# Minibinder substitutions against a TolB-like translocation protein

The target is a TolB-like translocation protein from Actinomycetes.

Target sequence: MRRAWLALAAALLLGTAATVYMTHTATPTPAVPPTSLRSGQLYFRDGGGQVASVAPADPGGSRQQSGLRCDRFAAAWPTAVCLTADVTNGLPTTTAVILDRDLRETRRLHLAGIPSRAGVSPSGRMVAWTVFVTGDSYNQGGFSTWTGILDTRTGYVVTNIENIHLYLTGGRHHAADVNYWGVTFAADDTTFYATVSTRGKTYLVRGDYAAWEARAVLAGVECPSLSPDATRVVYKKPAPGRVPWRLAVLDLRTLRSVDLAEPQGVDDQAIWLDDRTVAYARDGDVYALAADGTGAPRMLVRDASSPTPPLTPR

Starting binder sequence: LRPDEKAIYAPHHGFFIVFDKNGRVVGAYTTEELAKVLRAPLSELKVVRDNGETLYIADYADRMR

In silico complex, binder last:
């Protein structure tokens, strides 16, 4: 009886110590607790992949940490999307987490492939993403894109928009080499623009989510971002040089384009801070630039990428 | 980046796409991200253009000067 009691007491002490050790070693305290989306703030990924925000009026000031770490990030009030790769053994996958204004998960999607970019419509309703998958693209070095759309109101997911009815200048187009990327929605949550590649060419398309069709607007307009007033896109325009792109703005009514006053090549999908100003990543920093071809680039946020517009409630 | 992996610049997308030895897509990095992952100067990276031309980043940058 006394030996059984001592053995029981020793087993309890050993069990307690192991539990304390495991919780001590396995449960690091987060450096920054999760916070809500902050109305009026500009969000970005820092150089370590942490999602942070600044006041747009003082972007060199204090950064607010969100507590998120994402490989790719996009947001528009009240919605955020966080893409994370899982590249452990087996097939590479992407997890897409949809977050509400309290940064709580509302949806989780398990996608094939490696994350490219994401976007959220101005209303926060429509979420789009692109992933890179191993390959059935005959012209792209052994990869393809899969571009998906989530309607957060209905919960409906299109995992690959490639079945959309595509119209080029010659009419209805069918090809195995069709790839989409760079989806940018209008505030109506129905009209969107994107890049499509097929037959060795790229096009800006205008998509209609409700009719489920996309129509070519112009060749050579890539990675578009729609202005808040939906009248223009900022885009990557082909240019000579090592980085074969420059920023330009296309008027969607007239189809006239103006080159922006960025002297360097820019290989990013830019965004609009407002109807007069774009932002983009270059050289590990975020820059702002007038959208009318005037001015000069100014650094907006150091050690950052993937900027959002200031998050404003509708 | 493993020794048997290859990072190839995809200019239409703005990423270096990483392939494993079997040709599977296993990563995508911006230029700045790839340099950090490799802990290496950008001169050791290769760029593959749409036409299949392959250049080291250092040679590519020198041609742009």
């Amino acid at each position: 009886m006394r030996r059984a009691w001592l053995a029981l007491a020793a087993a309890l002490l050993l069990g307690t110590a192991a539990t304390v050790y495991m919780t001590h070693t396995a449960t690091p305290t987060p450096a920054v607790p999760p916070t809500s989306l902050r109305s009026g703030q500009l969000y970005f990924r820092d150089g370590g992949g942490q999602v942070a925000s600044v006041a747009p009026a003082d972007p060199g000031g204090s950064r607010q940490q969100s507590g998120l770490r994402c490989d790719r990030f996009a947001a528009a009030w009240p919605t955020a999307v966080c893409l994370t790769a899982d590249v452990t053994n087996g097939l590479p996958t992407t997890t897409a987490v949809i977050l509400d204004r309290d940064l709580r998960e509302t949806r989780r999607l398990h996608l094939a492939g490696i994350p490219s970019r994401a976007g959220v419509s101005p209303s926060g309703r429509m979420v789009a993403w692109t992933v890179f998958v191993t390959g059935d693209s005959y012209n792209q070095g052994g990869f393809s894109t899969w571009t998906g759309i989530l309607d957060t109101r209905t919960g409906y997911v299109v995992t690959n928009i490639e079945n959309i009815h595509l119209y080029l200048t010659g009419g209805r187009h069918h090809a195995a080499d069709v790839n989409y990327w760079g989806v940018t929605f209008a505030a109506d949550d129905t009209t969107f623009y994107a890049t499509v590649s097929t037959r060795g060419k790229t096009y800006l398309v205008r998509g209609d989510y409700a009719a489920w069709e996309a129509r070519a607007v112009l060749a050579g307009v890539e990675c578009p971002s729609l202005s808040p007033d939906a009248t223009r896109v900022v885009y990557k325009k082909p240019a000579p040089g090592r980085v074969p792109w420059r920023l330009a703005v296309l008027d969607l009514r007239t189809l006239r384009s103006v080159d922006l006053a960025e002297p360097q090549g820019v290989d990013d999908q830019a965004i609009w801070l407002d109807d007069r100003t774009v932002a983009y990543a270059r050289d590990g920093d975020v820059y702002a630039l007038a959208a009318d071809g005037t001015g000069a680039p100014r650094m907006l946020v150091r050690d950052a990428s993937s900027p959002t517009p200031p998050l404003t409630p509708r | 980046l493993r020794p048997d992996e290859k990072a190839i610049y995809a200019p239409h997308h703005g990423f270096f796409i990483v392939f494993d030895k079997n040709g599977r897509v296993v990563g995508a990095y911006t230029t700045e991200e790839l340099a950090k992952v490799l802990r290496a100067p950008l001169s050791e990276l290769k760029v593959v253009r749409d036409n299949g031309e392959t250049l080291y980043i250092a040679d590519y940058a020198d041609r742009m000067r």

All structures and binding effects described here are predicted by computation, not measured in a laboratory.

## The central strands and their loops

In step 1, provided p.Phe15Met is present, the binder's predicted hold on the target stays about the same. Binder Phe15, in the second strand, lies against target Arg72, Ser116, Arg117 and Phe132. Methionine keeps all but Arg117, while the pose shifts and binder Val25 leaves target Phe132. A flexible nonpolar chain apparently serves as well as the ring, but the starting design remains the running best.

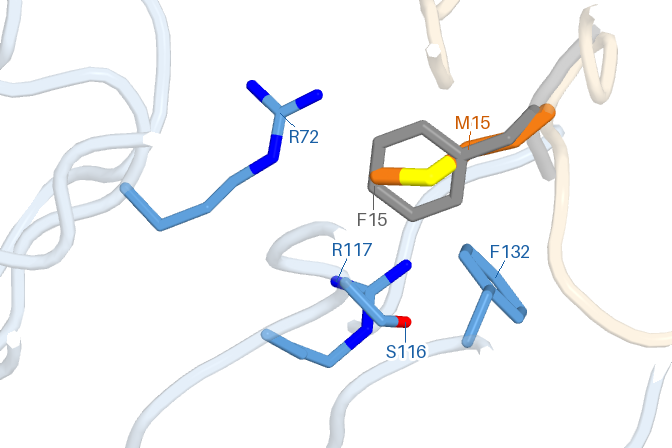
The p.Phe15Met site with target Arg72, Ser116, Arg117 and Phe132, showing the old side chain in gray, the new in orange and target residues in blue. Throughout, dashed lines are the polar contacts of just the one model drawn; the text counts only contacts that most of the models share.

In step 2, predicted binding strength for p.Pro11His/p.Phe15Asp/p.Gly23Arg seems far lower than for the running best. Binder Pro11 normally makes backbone hydrogen bonds to target Lys236 and Trp245, and Gly23 grazes target Thr134 and Gly142. The variant cannot be placed reliably. Replacing the Phe15 ring with a charge may be costly, but the effects cannot be separated.

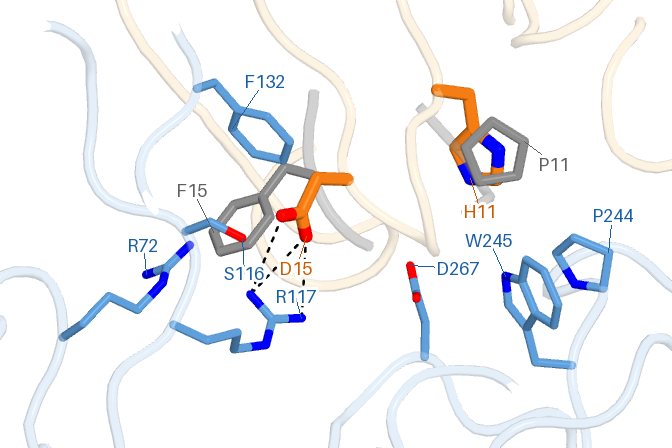
The p.Phe15Asp and p.Pro11His sites with target Arg72, Phe132, Trp245 and Asp267.

In step 3, here is what p.Ala28Asp does: it sharply lowers predicted affinity. Binder Ala28, in the third strand, touches target Phe132 and hydrogen-bonds through its backbone to target Arg72. With aspartate, no dependable binding mode emerges. Despite the nearby arginine, a carboxylate probably fits poorly against the aromatic ring.

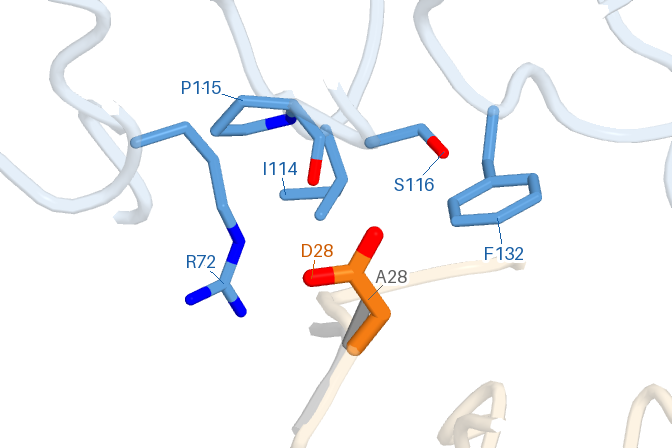
The p.Ala28Asp variant overlaid on the earlier pose, with target Arg72, Ile114 and Phe132.

In step 4, following p.Gly23Leu, modelled binding is greatly reduced, and the binder's position becomes uncertain. The glancing contacts of binder Gly23 do not explain this. Its loop may need a backbone shape that glycine adopts most easily, which would also fit the arginine variant in step 2.

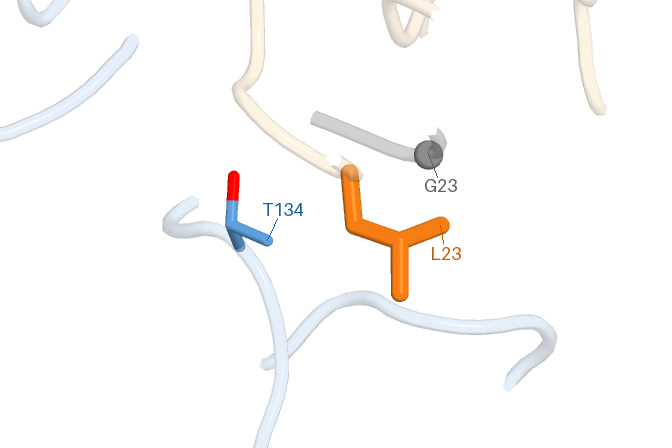
The p.Gly23Leu variant overlaid on the earlier pose, with target Thr134.

In step 5, provided p.Val25Lys is present, the predicted hold loosens markedly. Binder loop residue Val25 nestles among target Ile114, Phe132, Val133, Thr134 and Phe143, with a backbone hydrogen bond to Thr134. The lysine variant finds no clear placement, plausibly because this largely nonpolar patch offers no partner for its charge.

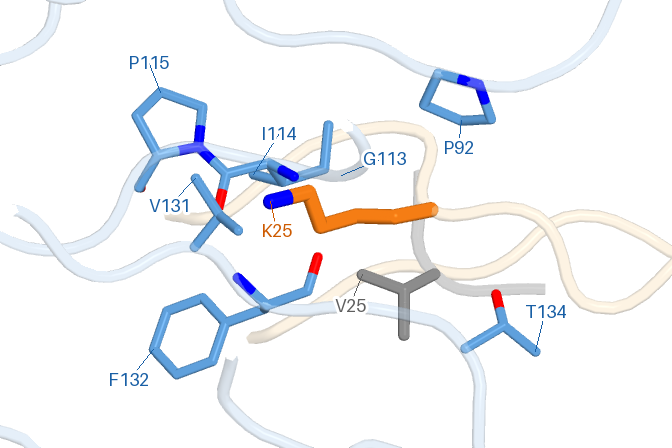
The p.Val25Lys variant overlaid on the earlier pose, with target Ile114, Phe132 and Thr134.

## The histidine loop, second strand and first helix

In step 6, predicted binding for p.Pro11Ser/p.His13Gln/p.Glu32Arg seems much weaker than for the running best. Binder Ser11 keeps proline's backbone bonds and also touches target Trp245. Gln13 preserves histidine's backbone bond to target Arg117 and its packing on Phe132, Phe143 and Trp181. Binder Arg32 removes a like-charge pairing with target Asp283 and reaches Gly284. These local changes do not explain the drop, although the pose moves and binder Ala28 loses its bond to target Arg72.

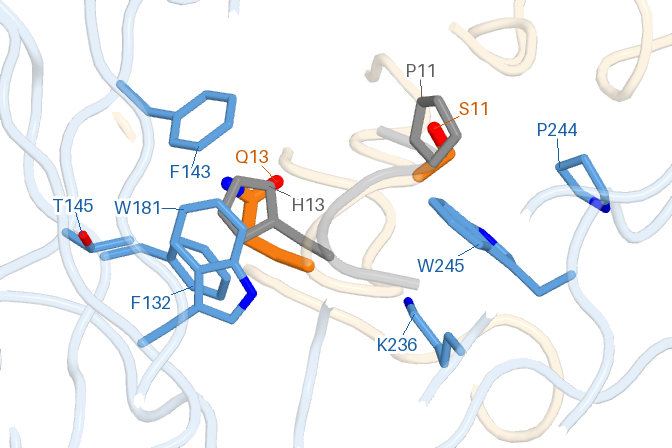
The p.His13Gln and p.Pro11Ser sites with target Phe132, Phe143, Trp181 and Trp245.

In step 7, the effect of p.Ala10Glu/p.Phe15Tyr/p.Phe19Ser is a steep fall in predicted affinity, with no trustworthy pose. Binder Ala10, in the first strand, and Phe19, in the second, both normally touch target Phe143, with Phe19 also covering Gly141 and Gly142. All three substitutions add polarity at packing positions, so any could contribute.

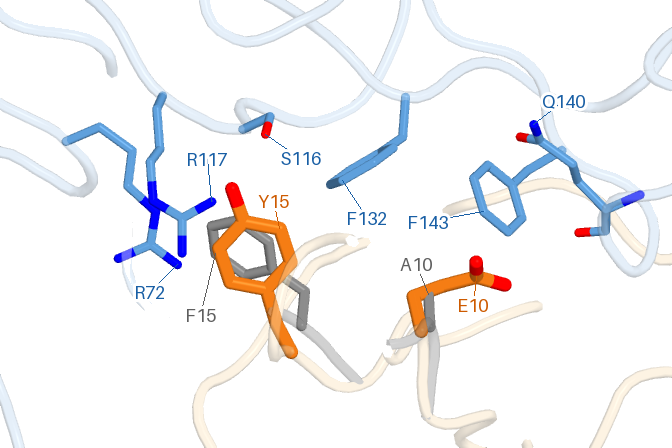
The p.Phe15Tyr and p.Ala10Glu sites overlaid on the earlier pose, with target Arg72, Phe132 and Phe143.

In step 8, following p.Glu33Gln, computed binding is strongly reduced and the docking becomes unreliable. Binder Glu33, in the first helix, forms salt bridges with target Arg45 and Arg72. Glutamine is similar in size but neutral, which suggests that the charge matters.

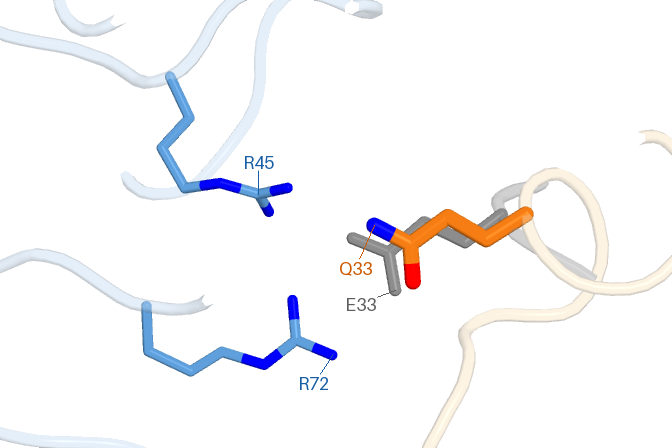
The p.Glu33Gln variant overlaid on the earlier pose, with target Arg45 and Arg72.

In step 9, provided p.Phe15Tyr/p.Glu33Leu/p.Tyr60Phe is present, the predicted hold loosens greatly, leaving no credible pose. Binder Tyr60, in the third helix, only brushes target Arg242 and Pro244. Losing the Glu33 charge could suffice, so neither this step nor step 7 shows what Tyr15 does alone.

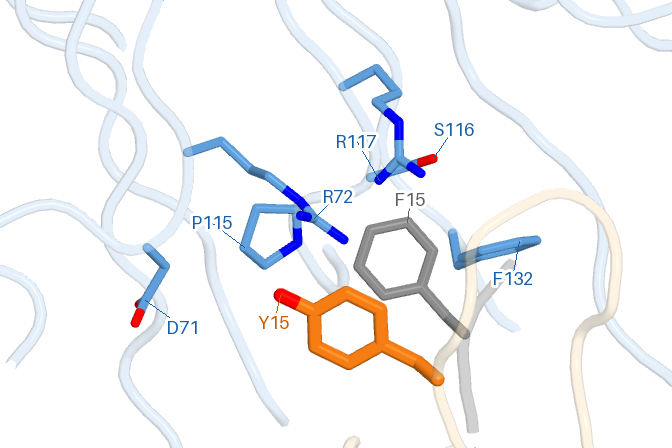
The p.Phe15Tyr site with target Arg72, Ser116, Arg117 and Phe132.

## The edge near target Thr134 and Ile114

In step 10, predicted binding strength for p.Arg24Leu seems higher than for the running best. Binder Arg24 makes only slight contact with target Thr134, whereas leucine packs against Leu91, Pro92 and Thr134, a surface that probably suits a compact nonpolar chain. The pose also shifts: binder Glu44 gains a salt bridge with target Arg242, binder Tyr56 meets the same arginine, and binder Ile57 reaches target Pro244. This variant becomes the running best.

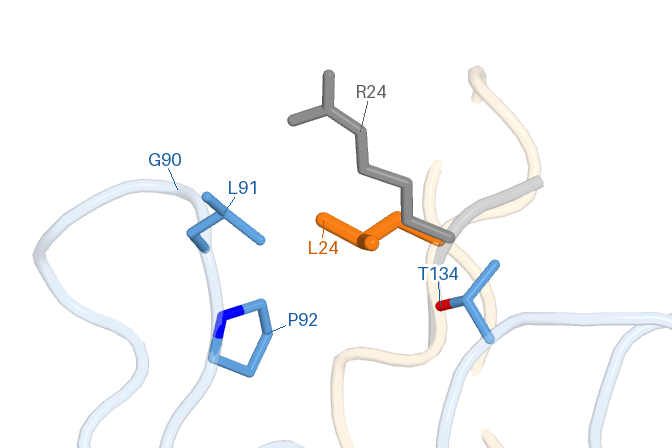
The p.Arg24Leu site with target Leu91, Pro92 and Thr134.

In step 11, here is what p.Gly27Ala does: it lowers predicted affinity. Either residue at this third-strand position just skims target Ile114. Elsewhere, binder Val25 leaves target Val133, binder Thr31 loses its hydrogen bond to target Asp267, and binder Glu32 trades target Ala281 for Asp283. The methyl group may disturb the fit indirectly, and it is not retained.

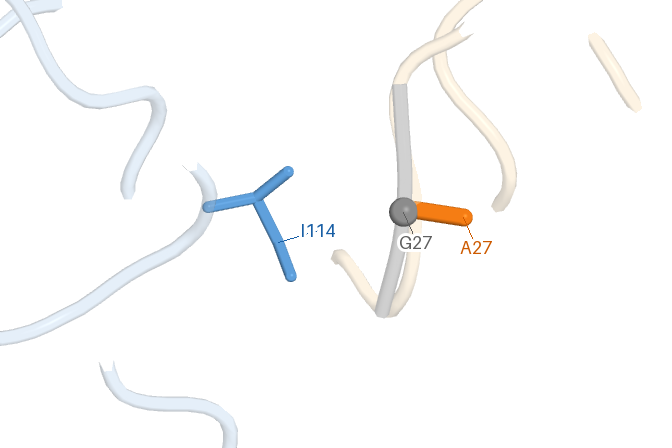
The p.Gly27Ala site with target Ile114.

## The strands, loops and helices together

In step 12, following p.Ile17Leu/p.Glu33Lys/p.Leu42Glu, modelled binding is greatly reduced, with no well-defined placement. Binder Ile17 normally rests on target Phe132 and Phe143, and Leu42, in the second helix, on target Val243. Putting lysine beside the target's arginines probably creates repulsion, though the other substitutions may also contribute.

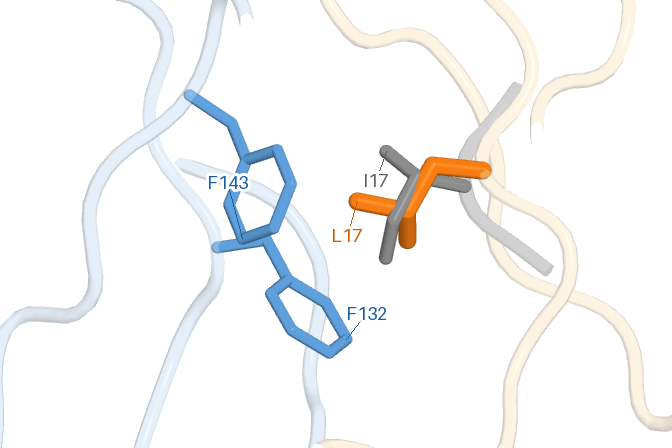
The p.Ile17Leu site with target Phe132 and Phe143.

In step 13, provided p.Phe15Met/p.Gly27Ala/p.Val47Glu is present, the predicted hold tightens. Binder Met15 again gives up target Arg117, Ala27 still skims target Ile114, and neither residue at second-helix position 47 contacts the target consistently. In the shifted pose, binder Tyr9 and Pro11 gain packing on target Val243, and Tyr9 also on Asp267. Both lose hydrogen bonds to target Trp245, and Pro11 also to Lys236.

Earlier, Met15 alone is neutral and Ala27 alone unfavorable, while Glu47 has no separate test, so the gain can be credited only to the combination. All three join Leu24 in the running best.

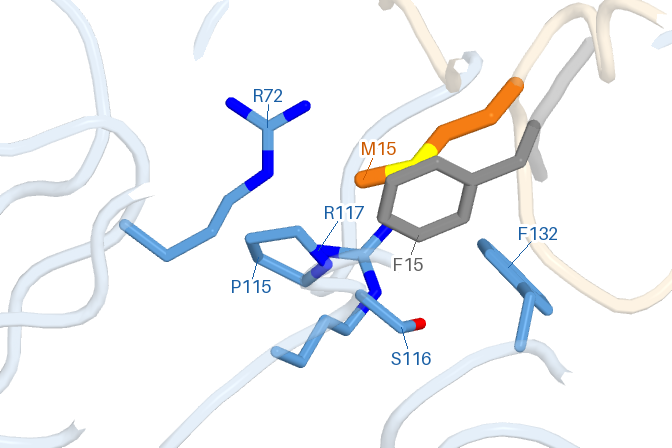
The p.Phe15Met site with target Arg72, Ser116, Arg117 and Phe132.

In step 14, predicted binding for p.Val25Leu/p.Glu33Ser/p.Arg49Ser seems far weaker than for the running best. Binder Leu25 adds contacts with target Phe132 and Val133, but Ser33 lacks the salt bridges to target Arg45 and Arg72. In the second helix, Ser49 gives up arginine's salt bridge to target Asp267 and its packing on Pro244. Binder Ala28 also loses its bond to target Arg72. The extra packing apparently cannot offset these losses.

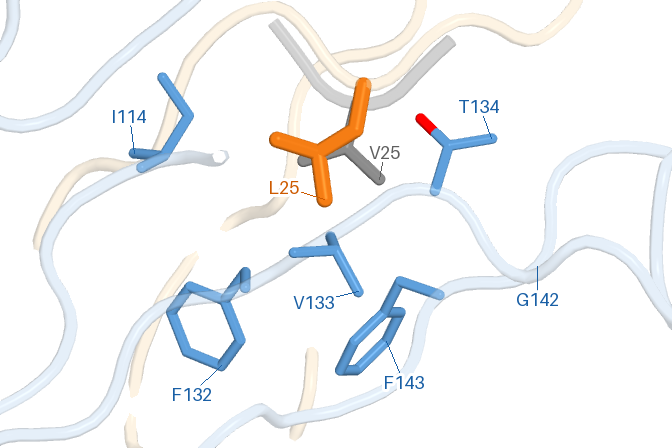
The p.Val25Leu site with target Ile114, Phe132, Val133 and Phe143.

In step 15, the effect of p.Glu33Gly is to lower predicted affinity. Both salt bridges disappear, binder Met15 leaves target Ser116, and the bond from binder Ala28 to target Arg72 breaks, although binder Val25 regains target Val133. The decline is milder than with glutamine in the starting design, but again points to the value of the charge.

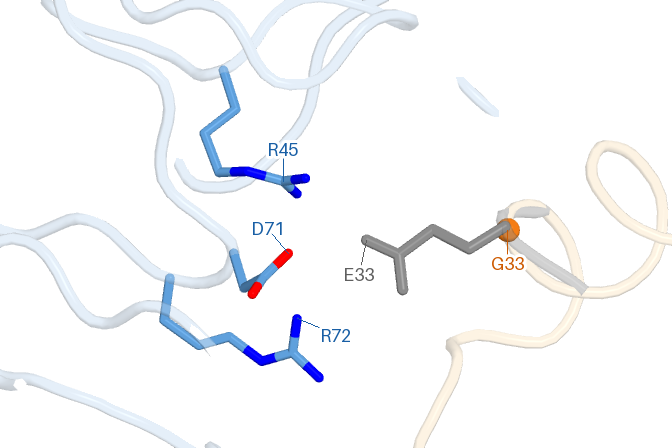
The p.Glu33Gly site with target Arg45, Asp71 and Arg72.

In step 16, following p.His13Leu/p.Leu24Phe/p.Arg49Val, computed binding is reduced. Binder Leu13 keeps the aromatic contacts and adds target Thr145, but loses the backbone bond to target Arg117. Phe24 retains target Thr134 but not Pro92. Val49 touches target Val243 in place of Pro244 and cannot form the Asp267 salt bridge, while binder Lys46 gains a hydrogen bond to target Gln264. No single cause can be isolated.

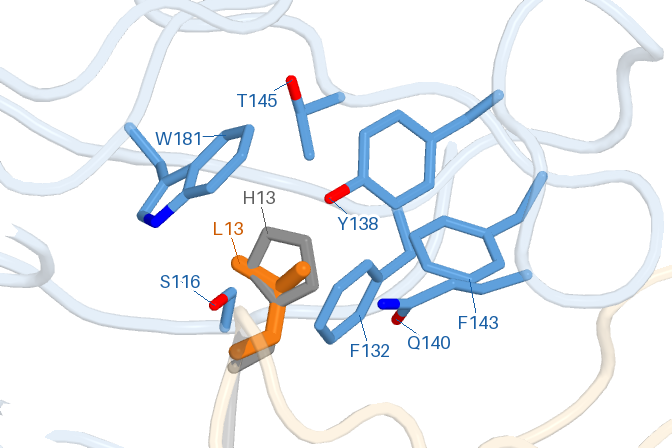
The p.His13Leu site with target Phe132, Phe143, Thr145 and Trp181.

## The assembled interface

The best design overall comes from step 13 and carries p.Phe15Met/p.Arg24Leu/p.Gly27Ala/p.Val47Glu. It is predicted to bind far better than the starting design, with a confidently modelled interface.

Final binder sequence: LRPDEKAIYAPHHGMFIVFDKNGLVVAAYTTEELAKVLRAPLSELKEVRDNGETLYIADYADRMR

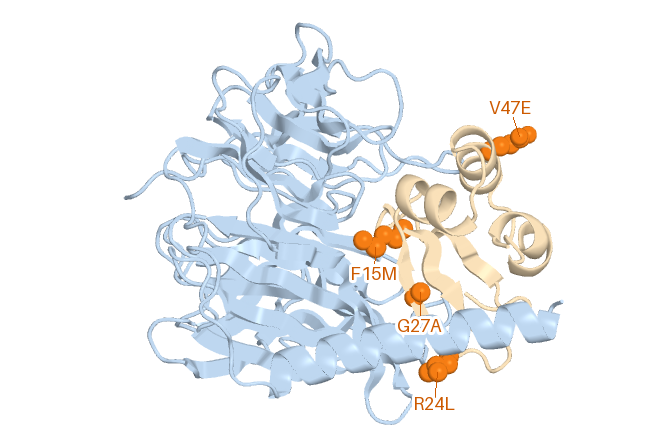
The whole final complex, with the target in pale blue, the binder in pale orange and the side chains that differ from the start as orange spheres.

The predictions favor nonpolar cover for the target surface around Ile114, Phe132 and Phe143, supplied by binder Ala10, Ile17, Val25, Ala28 and either methionine or phenylalanine at position 15. Leucine at binder position 24 extends this cover to target Pro92. Binder His12 and His13 sit against target Trp181, with His12 also hydrogen-bonding to target Glu222, though neither is tested alone.

Around this core, the predictions favor complementary charges, most clearly binder Glu33 facing target Arg45 and Arg72. Binder Arg49 pairs with target Asp267, Lys36 with Asp303 and Lys46 with Asp283, but their individual worth is not established. The changes to avoid are removing the negative charge at binder position 33, placing lysine at 25 or aspartate at 28, and replacing Gly23 with a bulky residue.